# Fitting a minibinder to a DUF86 protein

A tyrosine sits on a loop beside a leucine and a lysine, near helices that mix charged and nonpolar side chains. This is the binding site on the target, a DUF86 domain-containing protein from unclassified Theionarchaea. The binder has 73 residues and three helices. Nothing here is measured: every structure and every change in binding is a computed prediction.

Target sequence: MDIKTIREKIDELESYLNELETLLPEREDDYVNLKTKRACEKTFELACETLIDVCNIIISKKGYGKPTDNRDSVNKLAENSIISEDLGDRLKDMIGFRNLLVHRYLKVEDHLAFEQLTHEKQDFFEFIEVIDKFIEEE

Starting binder sequence: GFEELFRDYDLADDFEAAFRAVQRAAERTGETVAEILRRQLPALREADAEGPDDASEVRREMIRLIEEYLAEQ

The predicted pose of the binder on its target:
């Protein structure tokens, strides 16, 4: 039952990542449309939330203890060797960037936002691959 | 919702995490962190100049931290 729930969340995460790929223009110069930017930001936010949900499901199933915050949710998976320390560090940094990107009082410059959104998809796909292997072994 | 996102914020920790993300971006693009942050400052200063709002203290703290970093470069 818990594995089915994790698989459903991974499918949801993949769906958000596919949506983000569709929304992001191929060229940074085309990242100017406000509707596109808001859609990318929201889709990225939802992807991060879904990743954190997967972490928290595994934490609860394994009894790793209640995380103190969203970054700690990622850290608990790294501490327990579910994901590598390096991936865990990158995901924690991504969550910090997400918090600043969606925060209305901090205006992330467009070139930085586009570069980060384009690159961070790789970290999401790495997470999915690792979790897919994890649930196959369970 | 958005209220849940703000509850997860620890501003100092969020800035440190975002700074490391900027470091990784600099490595990928061949830019320095200072070059990236110098481009970020005008947007923050423009928002601050539009007048006080409920985010003014946080925004000014971010400007101060970036300026301190740049001064050390």
């Amino acid at each position: 039952m818990d594995i089915k729930t994790i698989r459903e969340k991974i499918d949801e995460l993949e769906s958000y990542l596919n949506e983000l790929e569709t929304l992001l223009p191929e060229r940074e110069d085309d990242y100017v449309n406000l509707k596109t930017k808001r859609a990318c930001e929201k889709t990225f936010e939802l992807a991060c939330e879904t990743l954190i949900d997967v972490c928290n499901i595994i934490i609860s199933k394994k009894g790793y203890g209640k995380p103190t915050d969203n970054r700690d949710s990622v850290n608990k998976l790294a501490e327990n060797s579910i994901i590598s320390e390096d991936l865990g560090d990158r995901l924690k940094d991504m969550i910090g960037f997400r918090n600043l990107l969606v925060h209305r009082y901090l205006k992330v410059e467009d070139h930085l936002a586009f570069e980060q959104l384009t690159h961070e998809k790789q970290d999401f796909f790495e997470f999915i691959e690792v979790i897919d292997k994890f649930i196959e072994e369970e | 919702g958005f209220e849940e996102l703000f509850r997860d914020y620890d501003l100092a920790d969020d800035f440190e995490a975002a700074f490391r993300a900027v470091q990784r971006a600099a490595e990928r693009t061949g830019e320095t962190v200072a070059e990236i942050l110098r481009r970020q400052l005008p947007a923050l200063r423009e928002a601050d100049a539009e007048g006080p709002d409920d985010a003014s203290e946080v925004r000014r703290e971010m400007i101060r931290l970036i300026e301190e970093y740049l001064a050390e470069q």

Each step mutates the binder, working from the best design so far, and is judged against that design.

## Step 1: Arg28→Glu

Would Arg28→Glu make the binder hold the target any differently?

Prediction: Yes, more weakly. On helix 1, Arg28 forms a salt bridge with target Glu115 and a hydrogen bond to target His119. The variant cannot be placed reliably, but glutamate plausibly turns attraction to Glu115 into repulsion. The starting design stays.

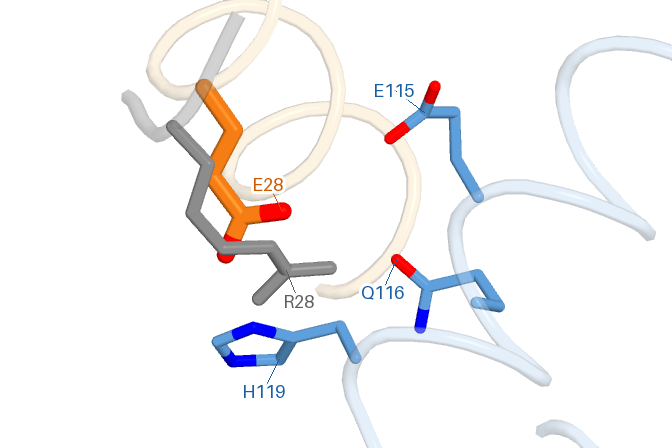
Arg28→Glu beside target Glu115, Gln116 and His119, with the old side chain gray, the new one orange and target residues blue. The close-ups each come from a single predicted structure, whose polar contacts are dashed; the discussion ignores those that don't recur across predictions.

## Step 2: Asp8→Lys, Thr29→Asp, Asp54→Pro, Met62→Ala

Are these four mutations bad news for binding?

Prediction: Yes, modelled binding suffers. Binder Asp8 has no steady partner, but Thr29 rests on target Glu115, Asp54 pairs with target Arg104, and Met62 lies against target Leu106. The variant's position is uncertain, and disturbing any of these contacts could be responsible. None of the mutations is kept.

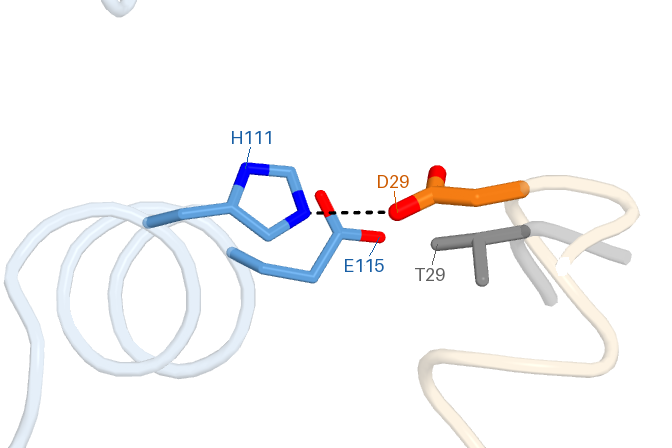
Thr29→Asp beside target His111 and Glu115.

## Step 3: Arg24→Tyr

Does Arg24→Tyr weaken the interaction?

Prediction: Yes, it is expected to. Arg24, on helix 1, lies against the like-charged target Arg90 but forms a salt bridge with target Asp93. No dependable pose emerges for tyrosine, so blaming the lost charge pair is an inference. Arginine stays.

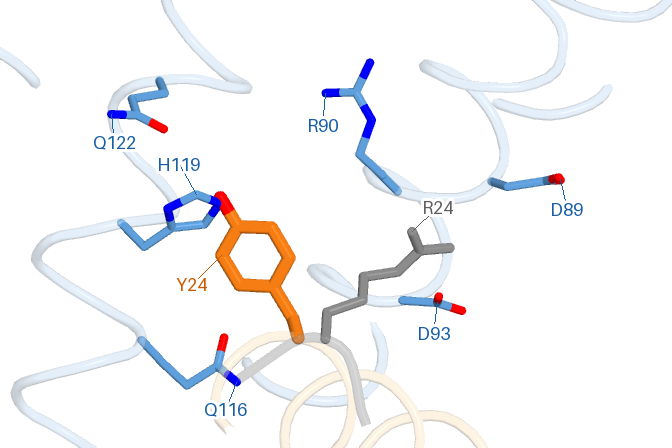
Arg24→Tyr, laid onto the earlier design's pose, near target Arg90, Asp93, Gln116 and His119.

## Step 4: Ala25→Val, Leu44→Asn

Would this pair change how the binder holds the target?

Prediction: Yes, it binds more strongly. On helix 1, Ala25 only grazes target Leu112, Glu115 and Gln116, whereas the larger valine settles against them. On helix 2, position 44 leaves target Leu106 and uses its new amide to hydrogen-bond to the backbone of target Lys107. Either mutation could supply the gain, and both are carried forward.

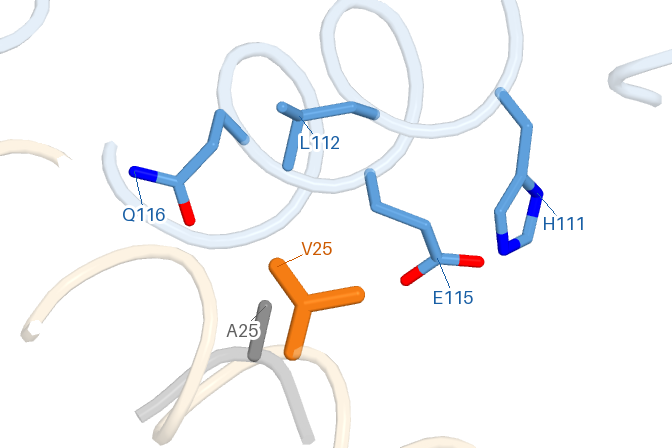
Ala25→Val beside target Leu112, Glu115 and Gln116.

## Step 5: Asp14→Glu, Asn44→Glu

Do these two glutamates spell trouble for binding?

Prediction: Yes, computed binding falls sharply. Lengthening Asp14 on helix 1 preserves its charge but loses its salt bridge with target Arg71 and hydrogen bond to target Asn99. Binder Glu44 still bonds to the target's Lys107 backbone. Suspicion therefore falls on position 14, though it is not tested alone. Both mutations are dropped.

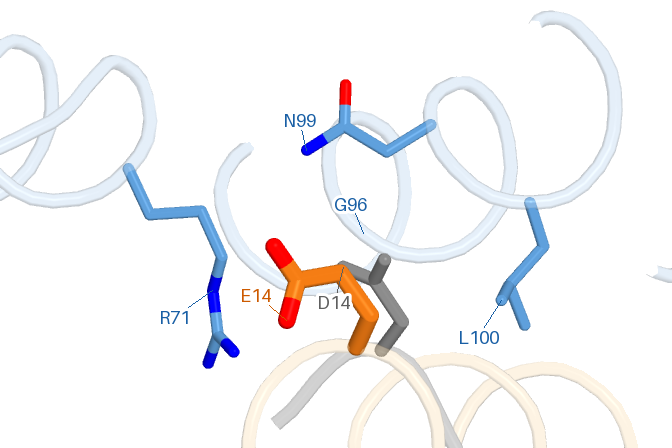
Asp14→Glu beside target Arg71, Asn99 and Leu100.

## Step 6: Arg20→Thr

Does Arg20→Thr loosen the interaction?

Prediction: Yes, it weakens it. Threonine on helix 1 still touches target Asp93 but cannot reproduce arginine's salt bridge. That loss seems to outweigh contacts gained elsewhere, and Arg20 remains.

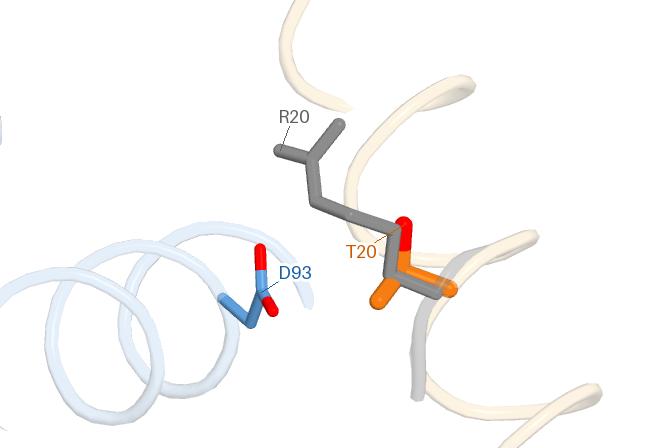
Arg20→Thr beside target Asp93.

## Step 7: Arg28→His, Asn44→Leu

Would this variant bind any differently from the best design so far?

Prediction: Yes, more weakly. Binder His28 hydrogen-bonds to target Glu115 and His119 but lacks arginine's bond to target Gln116. Binder Leu44 returns to target Leu106, giving up the backbone bond at Lys107. This fits a benefit from Asn44 without proving one. Neither mutation is kept.

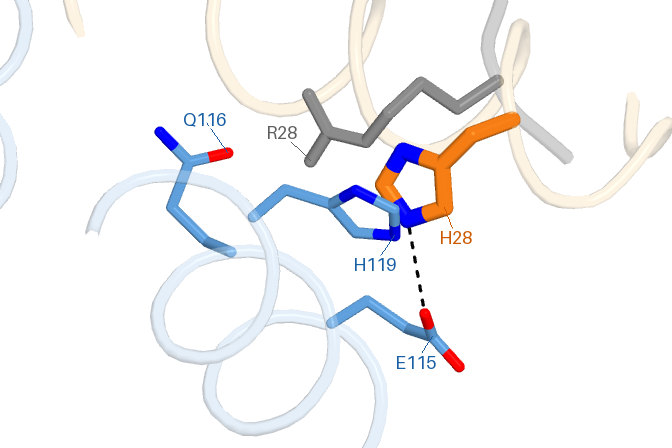
Arg28→His beside target Glu115, Gln116 and His119.

## Step 8: Leu70→Ile

Is Leu70→Ile bad news for binding?

Prediction: No, it is neutral news. Neither of these similar side chains on helix 3 makes steady contact with the target, so little change is expected. Leucine stays.

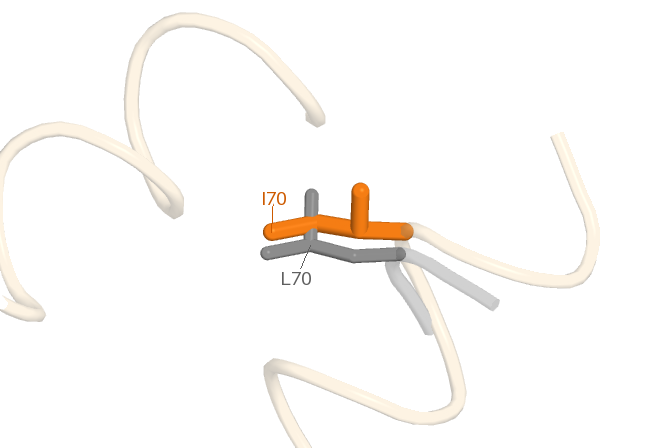
Leu70→Ile, with no target residue close enough to draw.

## Step 9: Ala43→Val

Does Ala43→Val weaken the interaction?

Prediction: No, the modelled interaction tightens. Alanine on helix 2 touches target Lys107, while valine also reaches target Glu109. Charged residues have hydrocarbon stems, which may give the added methyl groups a surface to rest on. Elsewhere, binder Leu11 meets target Tyr105. Val43 is carried forward.

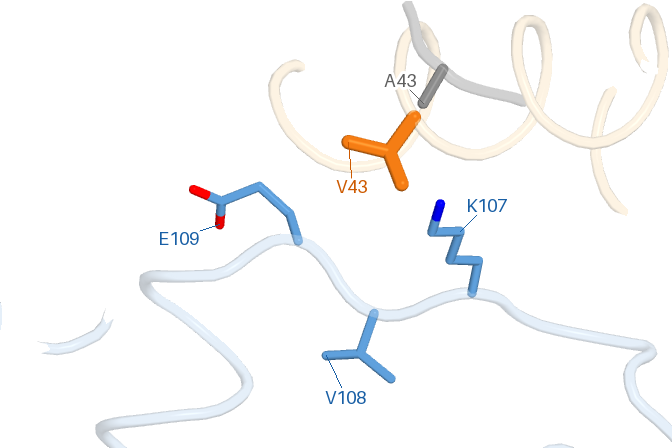
Ala43→Val beside target Lys107, Val108 and Glu109.

## Step 10: Thr29→Asp

Would Thr29→Asp on its own make a difference to binding?

Prediction: Yes, binding is far weaker. Threonine on helix 1 rests against target Glu115. Aspartate gains a hydrogen bond to target His111 but puts a negative charge beside that glutamate, and repulsion probably dominates. Thr29 stays.

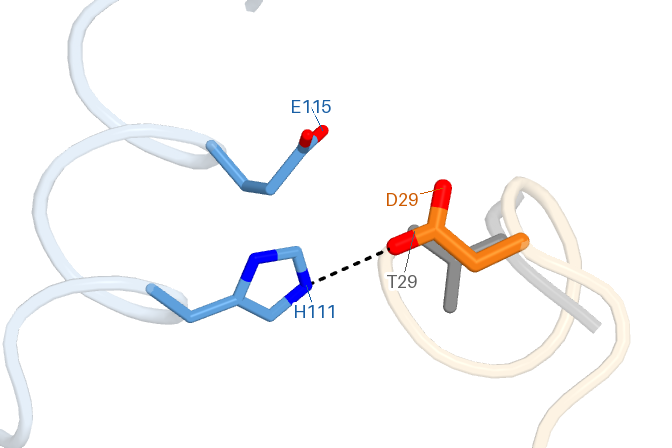
Thr29→Asp near target His111 and Glu115.

## Step 11: Leu11→Gly

Is Leu11→Gly a problem for binding?

Prediction: Yes, binding suffers badly. Leucine leans on target Tyr105, whereas glycine has no lasting target contact and may also destabilize helix 1. Binder Asn44 loses its hydrogen bond to the target backbone as well. Leucine is retained.

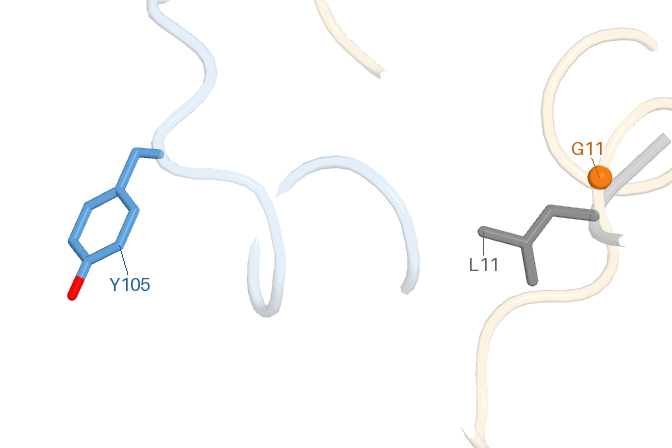
Leu11→Gly beside target Tyr105.

## Step 12: Leu11→Ile, Asp13→Trp, Asn44→Met, Met62→Tyr

Does this combination weaken the interaction?

Prediction: Yes, greatly. Binder Ile11 and Tyr62 preserve contact with target Tyr105 and Leu106, respectively. Binder Trp13 covers target Arg71, Ile95 and Gly96, where aspartate only brushes Arg71, and the neighbouring Asp14 loses its salt bridge to that arginine. Binder Met44 trades the backbone hydrogen bond for contact with target Leu106. The lost polar contacts may outweigh the added packing, but no single culprit is isolated. All four are discarded.

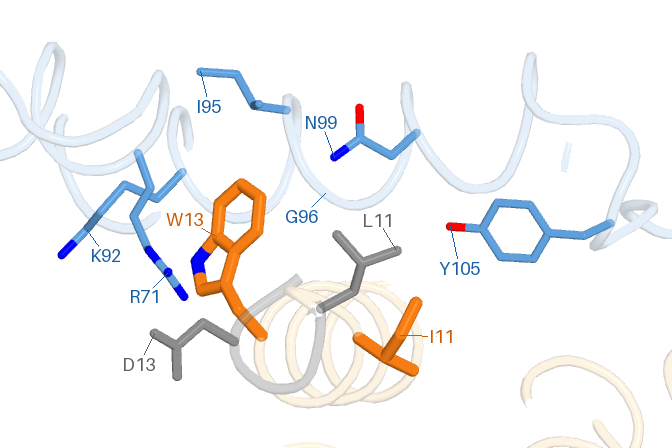
Asp13→Trp and Leu11→Ile near target Arg71, Ile95, Gly96 and Tyr105.

## Step 13: Gln40→Ser

Would Gln40→Ser alter the binder's grip?

Prediction: Yes, the computed grip is much weaker. From helix 2, glutamine hydrogen-bonds to the backbone of target Glu109 and lies against both it and target Leu112. Serine is also polar but makes no steady contact, apparently for lack of reach. Gln40 stays.

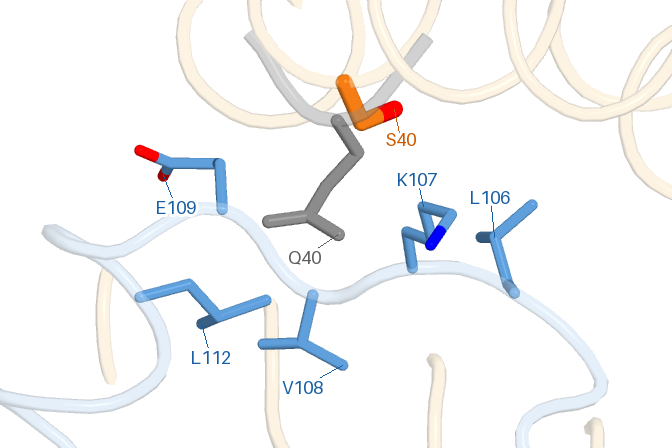
Gln40→Ser near target Lys107, Val108, Glu109 and Leu112.

## Step 14: Phe6→Val, Val22→Ala, Arg28→Asn, Glu31→Thr

Are these four mutations bad news for binding?

Prediction: No, good news: modelled binding rises. Binder position 6 has no steady partner before or after, and position 22 still only grazes target Leu112. Asn28 keeps contact with target His119 without arginine's hydrogen bond, while Thr31, in a binder loop, lets go of target His111.

These local changes do not explain the gain, but the whole binder shifts. Its Arg24 now pairs with target Asp123, its Asp14 exchanges target Arg71 for a hydrogen bond to His103, and its Leu11 leaves target Tyr105. The new seating may be the benefit, with no one mutation earning the credit. All four are carried forward.

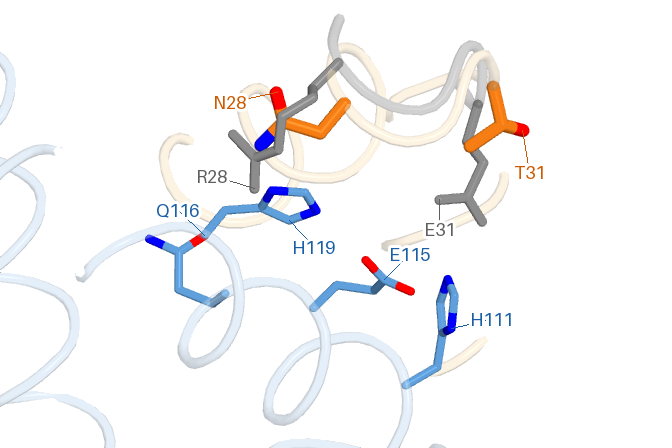
Arg28→Asn and Glu31→Thr near target His111, Glu115, Gln116 and His119.

## Step 15: Ala55→Gly

Does Ala55→Gly loosen the interaction?

Prediction: No, it is expected to tighten. Alanine on helix 3 presses on target Tyr105, which glycine scarcely reaches. The adjacent binder Asp54 now touches and hydrogen-bonds to that tyrosine, suggesting that removing a methyl group gives it room or flexibility to approach. Gly55 is kept.

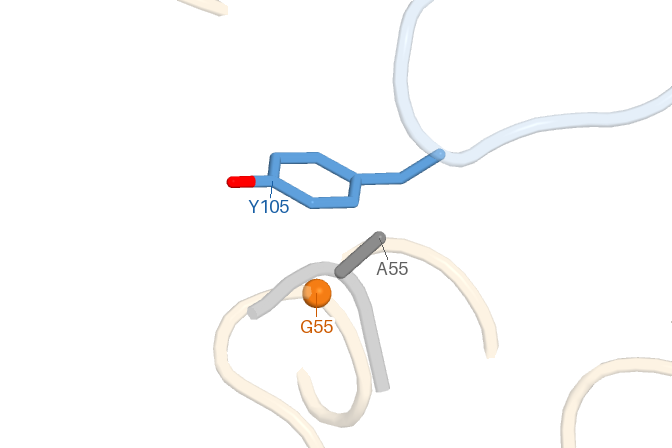
Ala55→Gly beside target Tyr105.

## Step 16: Asp13→Leu

Would Asp13→Leu change binding relative to the best design so far?

Prediction: Yes, binding weakens. Leucine on helix 1 makes fuller contact with target Arg71 but removes a negative charge near it. Hydrogen bonds from binder Asp14 to target His103 and from binder Asp54 to target Tyr105 also disappear. These losses probably outweigh the packing, and Asp13 stays.

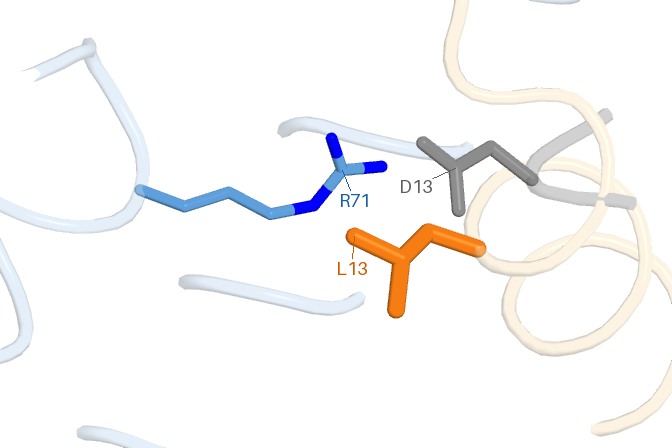
Asp13→Leu beside target Arg71.

## The resulting design

The overall best design comes from step 15 and is predicted to bind far better than the start, with a confidently modelled interface. It carries Phe6→Val, Val22→Ala, Ala25→Val, Arg28→Asn, Glu31→Thr, Ala43→Val, Leu44→Asn and Ala55→Gly.

Final binder sequence: GFEELVRDYDLADDFEAAFRAAQRVAENTGTTVAEILRRQLPVNREADAEGPDDGSEVRREMIRLIEEYLAEQ

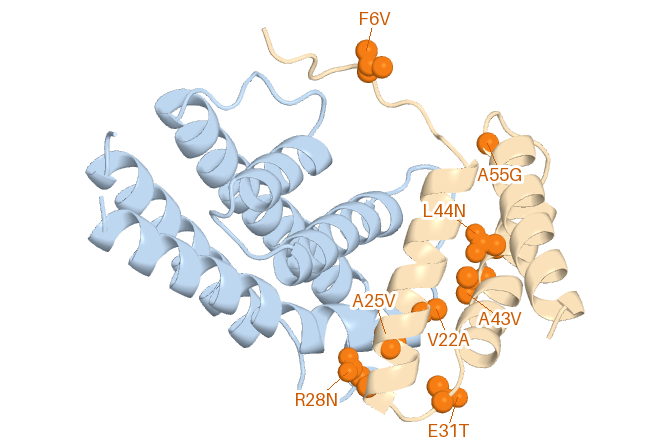
The whole final complex, with the target pale blue, the binder pale orange and side chains that differ from the start as orange spheres.

## What this target wants from a binder

Along the target loop from Tyr105 to Glu109, the predictions favor close packing combined with hydrogen bonds. On binder helix 2, that means a long amide at Gln40 to reach the target backbone and a small branched side chain at Val43. Asn44 adds a backbone bond, though its benefit is never isolated, and Arg39 pairs with target Glu109. Binder Gly55 is favored beside Asp54, which bonds to target Tyr105, while binder Val58, Arg59 and Met62 cover target Leu106.

On binder helix 1, the predictions favor arginines at 20 and 24 facing target aspartates, leucine over glycine at 11, aspartate at 13 and uncharged threonine at 29. Short, acidic Asp14, nonpolar Val25 and neutral Asn28 are also favored, on evidence from combined mutations only. Several of these preferences come from before the binder shifts and are not retested afterwards.

The predictions disfavor acids at binder positions 28 and 29 near target Glu115, bulky nonpolar replacements for binder Asp13, and cutting binder Leu11 or Gln40 down to side chains too short to reach the target.